The target, a DUF7832 domain-containing protein from Streptococcus: MTVENRLLDKADWYFENALTNYLHSYSLQKEELTQKDYREIYRWAVNHIGFFVTWLIQHDAKEMMSPDEETVFQSVKNEQTLGVDYLLDWCDGKLGTMDITKDFQAFVNDYYEHQYMDDYSEFVVYDLYDLPLEFLGSWEDYHQFAPVIDQAYAHYLAGKRFH

The starting design, a 64-residue minibinder: MPSYSYLSEYFPGGEDARRRYRERYDDDDDDDDEPPAQSEFAKLLLLPGLDKDEYRRLFDELRQ

Here is the predicted structure of the unmutated complex.
């Protein structure tokens, strides 16, 4: 069966919320924002996507769009570059079904769409005492978070479905 | 007109790669897209301006 080509998530869906959160957090007006501020706003908008992309890369579950990505892809795998920055610089802030290797497509189609945002949000709020869409995670934060996805994947392999 | 990404203003590297992503996934009309509503928790991500204690309280209520 051919897997349907579709978008799972994108930065543009969250940008306005991240912008509002950023202005509030720093008591700024939009007219005061610099290019550096907008880069951080985008990072806030996508951290949940970036953590999932990081998990995919670390499990050999992410397809590269082209060989041009090889160096940066390996830098994420070697923990030298955040998955957030790979996602923004190289993936246009998008995660889609064709980005997922065949062995992981069923799990990701089920888990990402139905449960992942809840798991991510609970972790950020309760374990990190932070807020979704106002947060950029370090590699240390990712390593604390990764077991959340690991457990979901293990439960999926044991027969759980998230829809 | 070539595909354009607002990310190009802020992330200057990788533009050819980003264009390929836009071409693969961006065949929708531009409209008032919003994230798919997956759950009540996911909807809370769209509420701007909450402080951490208020957000946590709302999450606690949804978990009931």
């Amino acid at each position: 069966m051919t897997v349907e080509n579709r978008l799972l998530d994108k930065a543009d869906w969250y940008f306005e919320n991240a912008l509002t959160n950023y202005l509030h957090s720093y008591s700024l007006q939009k007219e005061e924002l610099t290019q550096k501020d907008y880069r951080e706003i985008y990072r806030w908008a996508v951290n949940h996507i970036g953590f999932f992309v990081t998990w995919l890369i670390q499990h050999d579950a992410k397809e590269m769009m082209s060989p041009d990505e090889e160096t940066v892809f390996q830098s994420v795998k070697n923990e030298q570059t955040l998955g957030v920055d790979y996602l923004l610089d190289w993936c246009d802030g998008k995660l889609g079904t064709m980005d997922i290797t065949k062995d992981f497509q069923a799990f990701v189609n089920d888990y990402y769409e139905h449960q992942y945002m809840d798991d991510y949000s609970e972790f950020v709020v309760y374990d990190l005492y932070d807020l979704p869409l106002e947060f950029l995670g370090s590699w240390e934060d990712y390593h604390q978070f990764a077991p959340v996805i690991d457990q979901a994947y293990a439960h999926y392999l044991a027969g759980k479905r998230f829809h | 007109m070539p595909s354009y990404s607002y990310l190009s203003e802020y992330f200057p590297g990788g533009e050819d790669a980003r264009r390929r992503y836009r071409e693969r996934y961006d065949d929708d009309d531009d409209d008032d897209d919003e994230p798919p509503a997956q759950s009540e928790f996911a909807k809370l991500l769209l509420l701007p301006g909450l402080d951490k204690d208020e957000y946590r309280r709302l999450f606690d209520e949804l978990r009931q």

The site is extended. The binder's first two helices meet a mixed aromatic and acidic surface around target Tyr42, Trp90 and Asp92, a long loop crosses target Trp13, and helices 3 and 4 follow the target from Met117 to Pro132. Nothing here is measured in a laboratory: structures and outcomes alike are computed. Each round changes the baseline, the best binder so far.

Problem: In helix 4, Lys52 forms a salt bridge with target Asp130 and hydrogen-bonds to the Tyr129 backbone. What does Lys52→Leu do?

Solution: Predicted binding is unchanged, so the baseline stays. Leucine lies against target Val125, Tyr129 and Leu131, where nonpolar contact may offset the lost polar bonds.

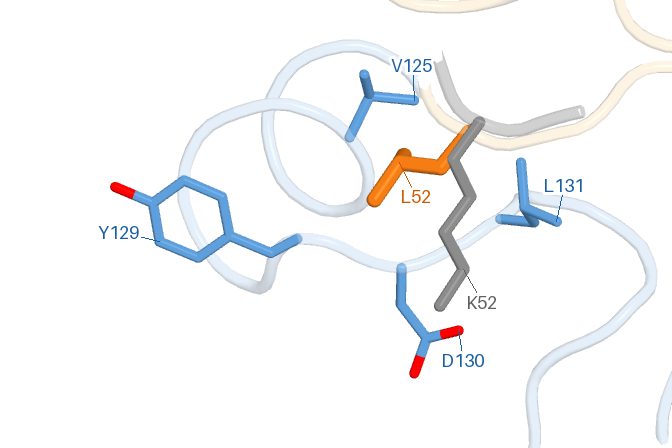
Lys52→Leu, with the old side chain gray, the new one orange, and target Val125, Tyr129, Asp130 and Leu131 blue. Each close-up shows one of several predicted models, with close polar atoms joined by dashes; the text counts only contacts that most of the models share.

Problem: Loop residue Phe11 rests on target Arg39, Tyr42, Leu88 and Asp89. Tyr21, in helix 2, hydrogen-bonds to target Lys62 and touches Met65, Trp90, Cys91 and Asp99. How do Phe11→Arg and Tyr21→Lys fare together?

Solution: The design is predicted to bind worse and is dropped. It cannot be placed reliably, so its contacts are unknown. Swapping packed rings for charges is probably costly, but neither change is isolated.

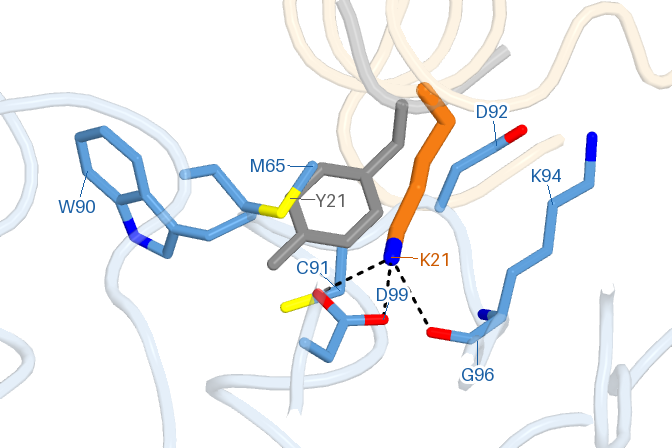
Tyr21→Lys, near target Met65, Trp90, Cys91 and Asp99.

Problem: Leu45, in helix 3, touches target Met117 and Pro132, and its backbone hydrogen-bonds to Asn17. What follows from Leu45→His?

Solution: The change is predicted to be harmless, but is not kept. Histidine retains the packing, reaches target Leu133 and bonds to Ser121, perhaps balancing the loss of the Asn17 bond and binder Lys52's salt bridge.

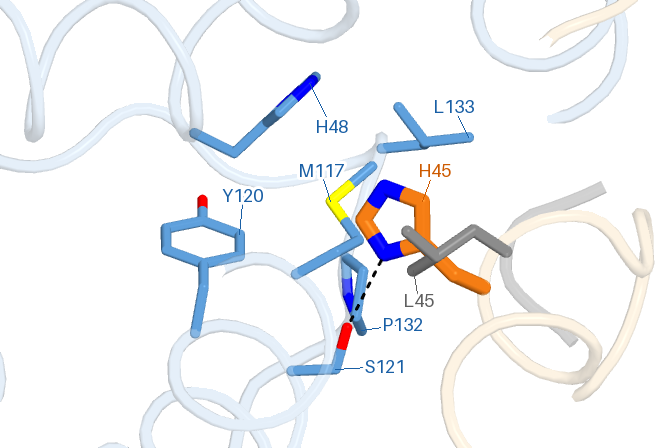
Leu45→His, with target Met117, Ser121, Pro132 and Leu133.

Problem: In helix 2, Arg20 pairs with target Asp68, bonds to Ser66 and touches Met65. In helix 3, the Leu46 backbone bonds to target Asn17. What about Arg20→Leu with Leu46→Lys?

Solution: Predicted binding holds level, and the baseline stands. Leu20 keeps only target Met65, while Lys46 just grazes target Asn17. The lost polar bonds seem to contribute little, possibly because water competes for them.

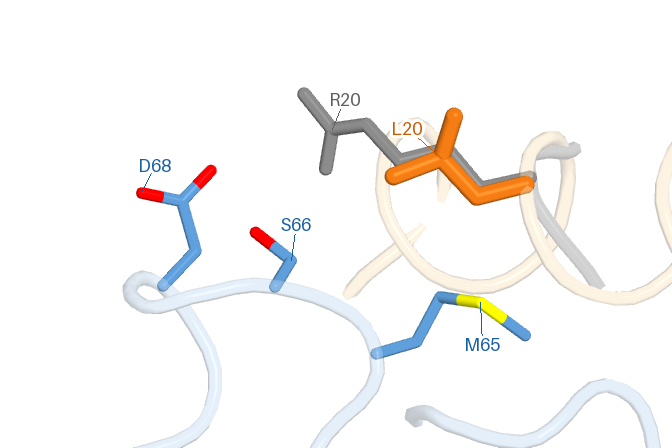
Arg20→Leu, beside target Met65, Ser66 and Asp68.

Problem: Gly14, in the loop before helix 2, scarcely reaches target Asp89 and Trp90. What does Gly14→Tyr bring?

Solution: The modelled interface is about as good as before, so glycine stays. The ring only brushes target Leu88 and Asp89, and contacts gained by binder Phe11, Arg18 and Arg20 may cancel those lost by Leu7 and Tyr10.

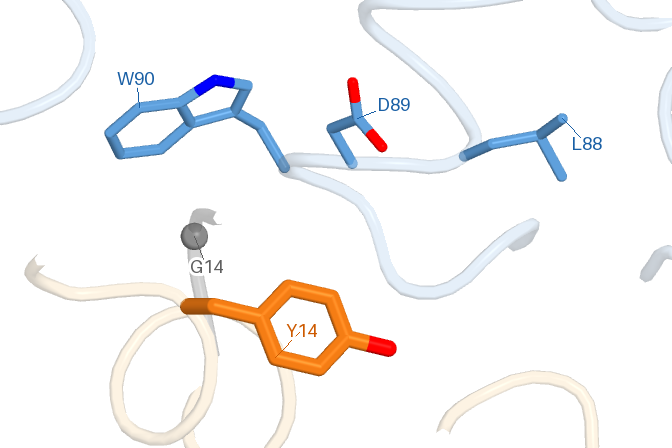
Gly14→Tyr, near target Leu88, Asp89 and Trp90.

Problem: Return to Leu45, against target Met117 and Pro132. How does Leu45→Tyr compare?

Solution: Predicted binding is unchanged, and leucine remains. Like histidine, tyrosine touches target Met117, Pro132 and Leu133 and loses the Asn17 bond. This spot apparently accepts several bulky side chains.

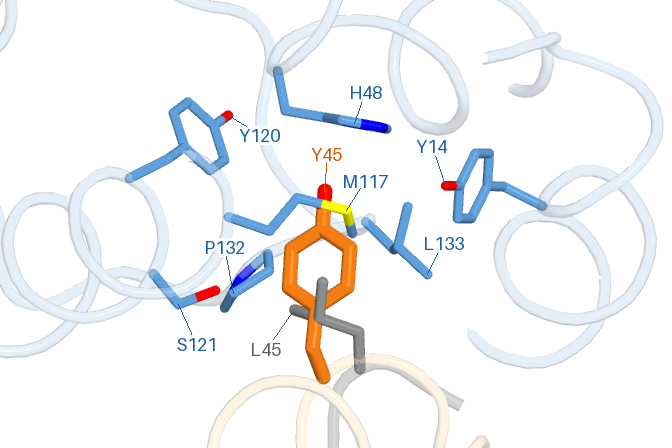
Leu45→Tyr, with target Met117, Pro132 and Leu133.

Problem: In helix 1, Leu7 contacts target Tyr42, Leu88 and Asp92, while Tyr10 contacts target Gln35, Tyr38 and Tyr42. What happens with Leu7→Ala and Tyr10→Phe?

Solution: The pair is predicted to be harmless, leaving the baseline in place. Ala7 makes no consistent contact, while Phe10 keeps target Gln35 and Tyr38. Neither the leucine's bulk nor the tyrosine's hydroxyl appears essential.

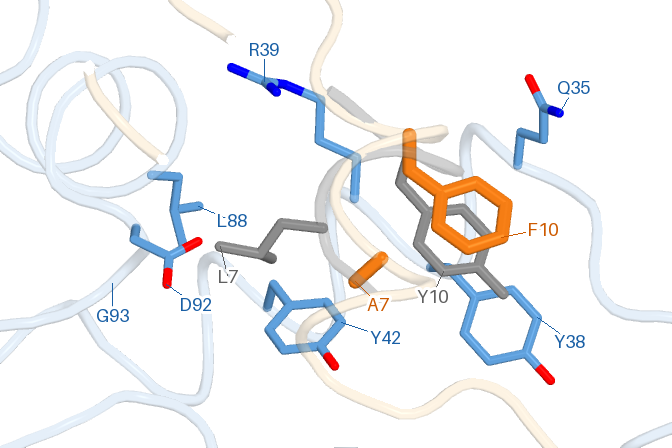
Leu7→Ala and Tyr10→Phe, with target Gln35, Tyr38, Tyr42 and Leu88.

Problem: Ser39, in helix 3, hydrogen-bonds to target Asp118. What is the effect of Ser39→Ala?

Solution: The design is predicted to bind better and becomes the baseline. Ala39 now meets target Tyr14, as do binder Ala42 and Lys43, while contacts with target Pro132, Asn17 and Thr20 are lost. Removing the hydroxyl plausibly lets the helix settle against the aromatic ring, and alanine also favors helical structure.

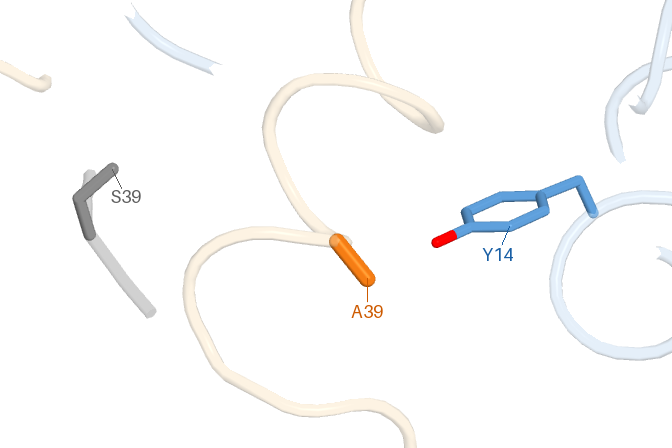
Ser39→Ala beside target Tyr14, with the old binder laid onto the new pose.

Problem: Arg56, in helix 4, lies on target Val125 and Tyr126. How does Arg56→Tyr fare?

Solution: Predicted binding is stronger, and Tyr56 joins Ala39 in the baseline. It touches the same two residues, which probably suit a ring better than a flexible, charged chain. Binder Phe41 also gains a backbone bond to target Ser121, and binder Leu45 reaches target Val124.

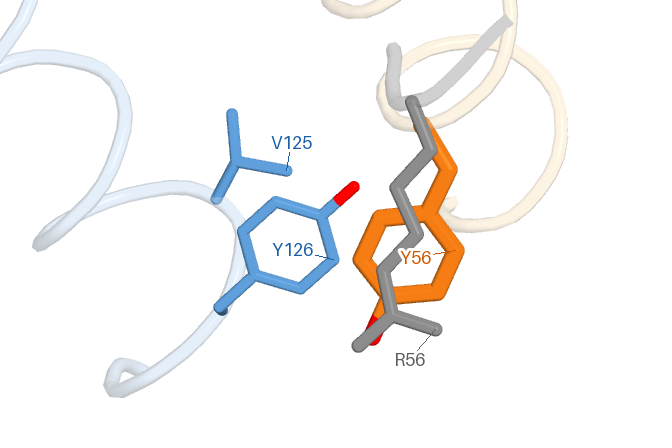
Arg56→Tyr, with target Val125 and Tyr126.

Problem: Phe59, also in helix 4, touches target Ser121, Glu122 and Tyr126. What does Phe59→Lys do?

Solution: Predicted binding stays about the same, so phenylalanine is retained. Lysine forms salt bridges with target Asp118 and Glu122 and bonds to Ser121. Charge pairing seems to substitute for ring packing without surpassing it.

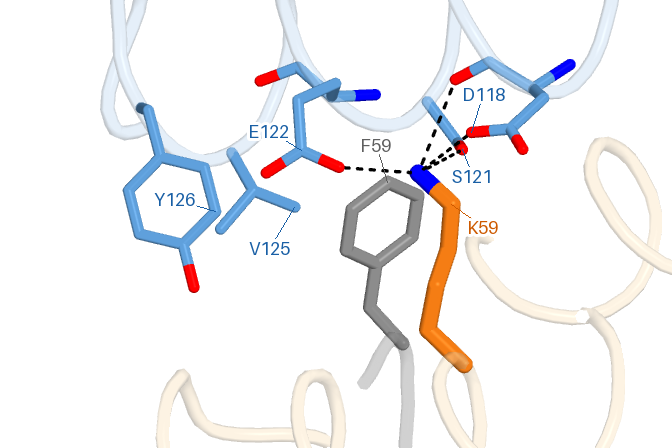
Phe59→Lys, near target Asp118, Ser121, Glu122 and Tyr126.

Problem: In this baseline, Lys52 only skims target Val125, Tyr129, Asp130 and Leu131. What comes of Lys52→Arg?

Solution: The modelled interface neither improves nor deteriorates, and lysine stays. Arginine bonds to the target Tyr129 backbone and lies along Tyr129 and Leu131, but contacts here seem to count for little.

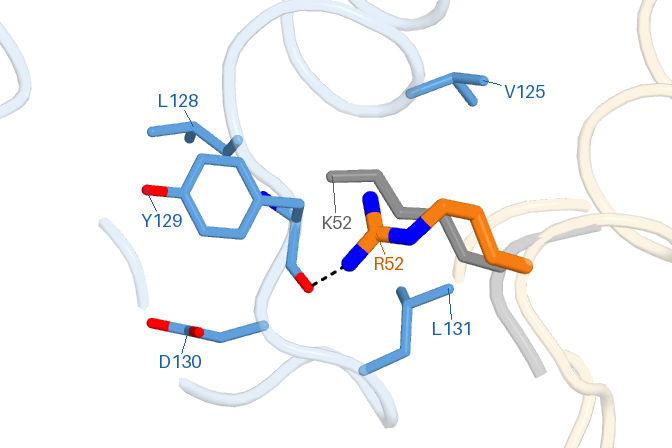
Lys52→Arg, with target Val125, Tyr129, Asp130 and Leu131.

Problem: Gln38, in helix 3, rests on target His114 and Met117, and loop residue Leu50 lightly touches target Leu131. What about Gln38→Asn with Leu50→Glu?

Solution: Predicted binding is reduced, and both are discarded. Asn38 keeps target Met117 and trades His114 for a bond to the Glu113 backbone, while Glu50 hardly reaches target His24. These contacts do not clearly explain the loss, and either change could be responsible.

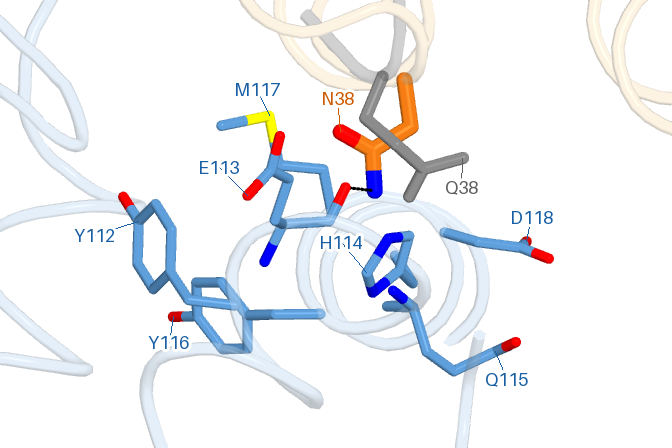
Gln38→Asn, near target Glu113, His114 and Met117.

Problem: Tyr10 now sits against target Gln35 and Tyr38. How does Tyr10→His turn out?

Solution: It is predicted to be harmless, though not adopted. Histidine makes only glancing contact with target Gln35, suggesting that tyrosine's packing here is dispensable.

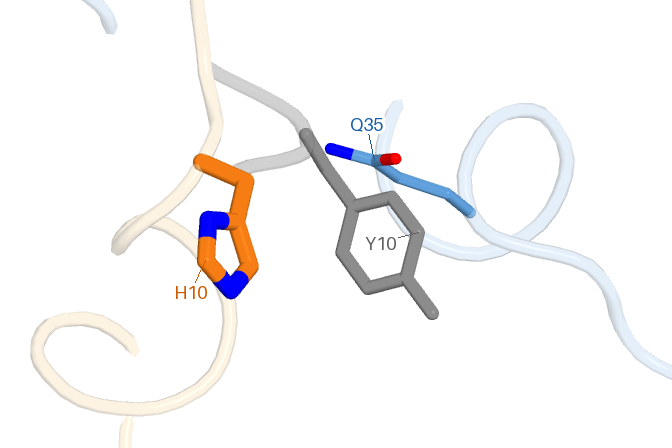
Tyr10→His beside target Gln35, with the old binder laid onto the new pose.

Problem: Take Tyr10 again, along with Pro36, which lies on target Trp13 from the long loop. What do Tyr10→Asp and Pro36→Glu do together?

Solution: The modelled interface deteriorates, so the baseline is kept. Neither acid holds a lasting contact, and binder Phe11 loses target Arg39, Tyr42 and Leu88. Carboxylates are probably poor partners for these aromatic surfaces, though the two effects cannot be separated.

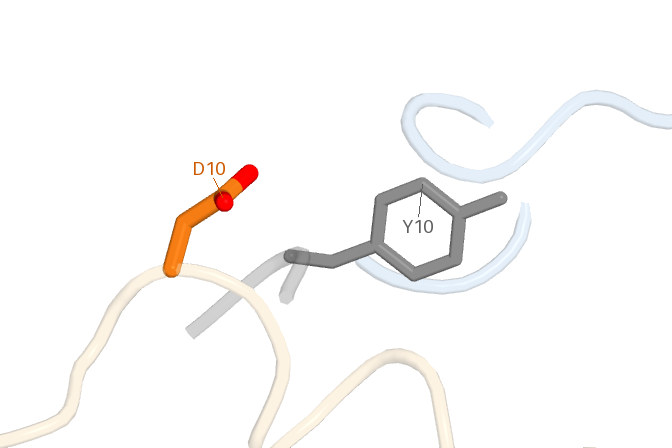
Tyr10→Asp, with the old binder laid onto the new pose and no target residue near enough to draw.

Problem: Gly14 now makes a backbone-to-backbone hydrogen bond with target Asp89, and Ala42, in helix 3, touches target Tyr14 and His48. What follows from Gly14→His with Ala42→Ile?

Solution: Predicted binding is improved, and both enter the baseline. His14 rests on target Asp89 and Trp90, while Ile42 keeps alanine's partners and adds target Met117 and Tyr120. Isoleucine may fill a largely nonpolar hollow, but neither change can be credited alone.

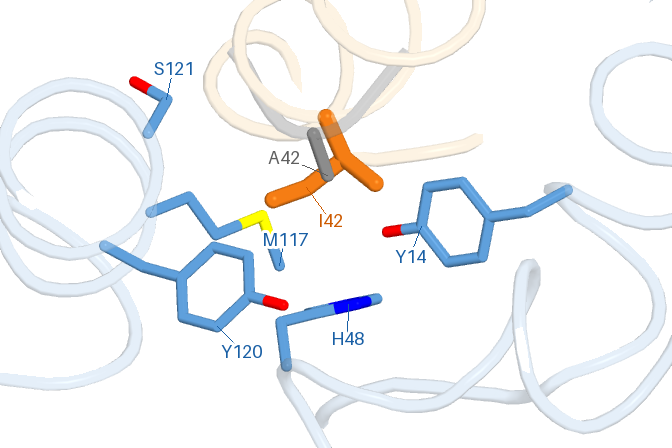
Ala42→Ile, among target Tyr14, His48, Met117 and Tyr120.

Problem: Lys52 now bonds to the target Val125 backbone and touches Val125 and Tyr129. What does Lys52→Arg do in this setting?

Solution: Predicted binding is unchanged, and lysine remains. Arginine bonds to the backbones of both target residues, yet the position again appears tolerant, as it does with leucine.

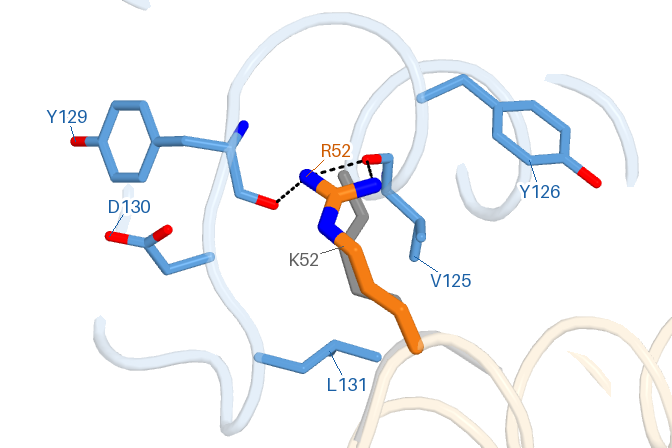
Lys52→Arg, near target Val125, Tyr126 and Tyr129.

The best design carries Gly14→His, Ser39→Ala, Ala42→Ile and Arg56→Tyr. It is predicted to bind far better than the start, with a confidently modelled interface.

Its sequence: MPSYSYLSEYFPGHEDARRRYRERYDDDDDDDDEPPAQAEFIKLLLLPGLDKDEYYRLFDELRQ

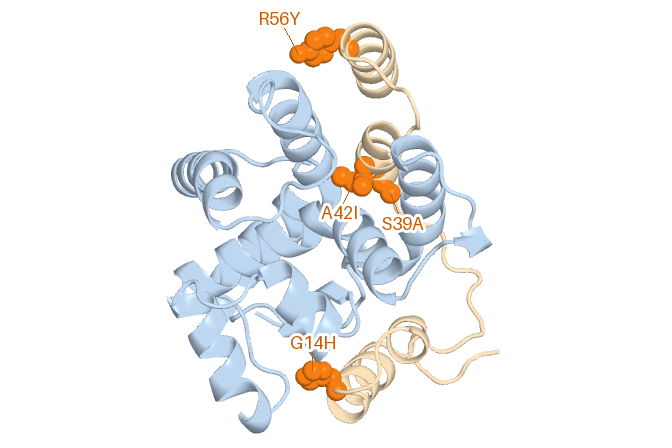
The whole final complex, with the target pale blue, the binder pale orange and the changed side chains as orange spheres.

What, then, does this target want? The predictions favor nonpolar packing from binder helices 3 and 4: a small alanine at 39 against target Tyr14, and an aromatic ring at 56 on target Val125 and Tyr126. They also favor isoleucine at 42, reaching target Met117 and Tyr120, in combination with histidine at 14 beside target Trp90.

The modelled interface also relies on contacts present from the start. Binder Phe11 lies on target Tyr42, binder Tyr21 on target Trp90, and binder Pro35 and Pro36 on target Trp13. Binder Tyr25 hydrogen-bonds around target Asp99, although no round tests it.

The predictions argue against placing charges at binder positions 11 and 21, or 10 and 36, and against combining Asn38 with Glu50, with each warning resting on a paired change. Positions 45, 52 and 59 accept varied side chains, and new hydrogen bonds or salt bridges there bring no predicted gain. On this surface, the predictions favor matching the target's aromatic and nonpolar patches over adding polar bonds.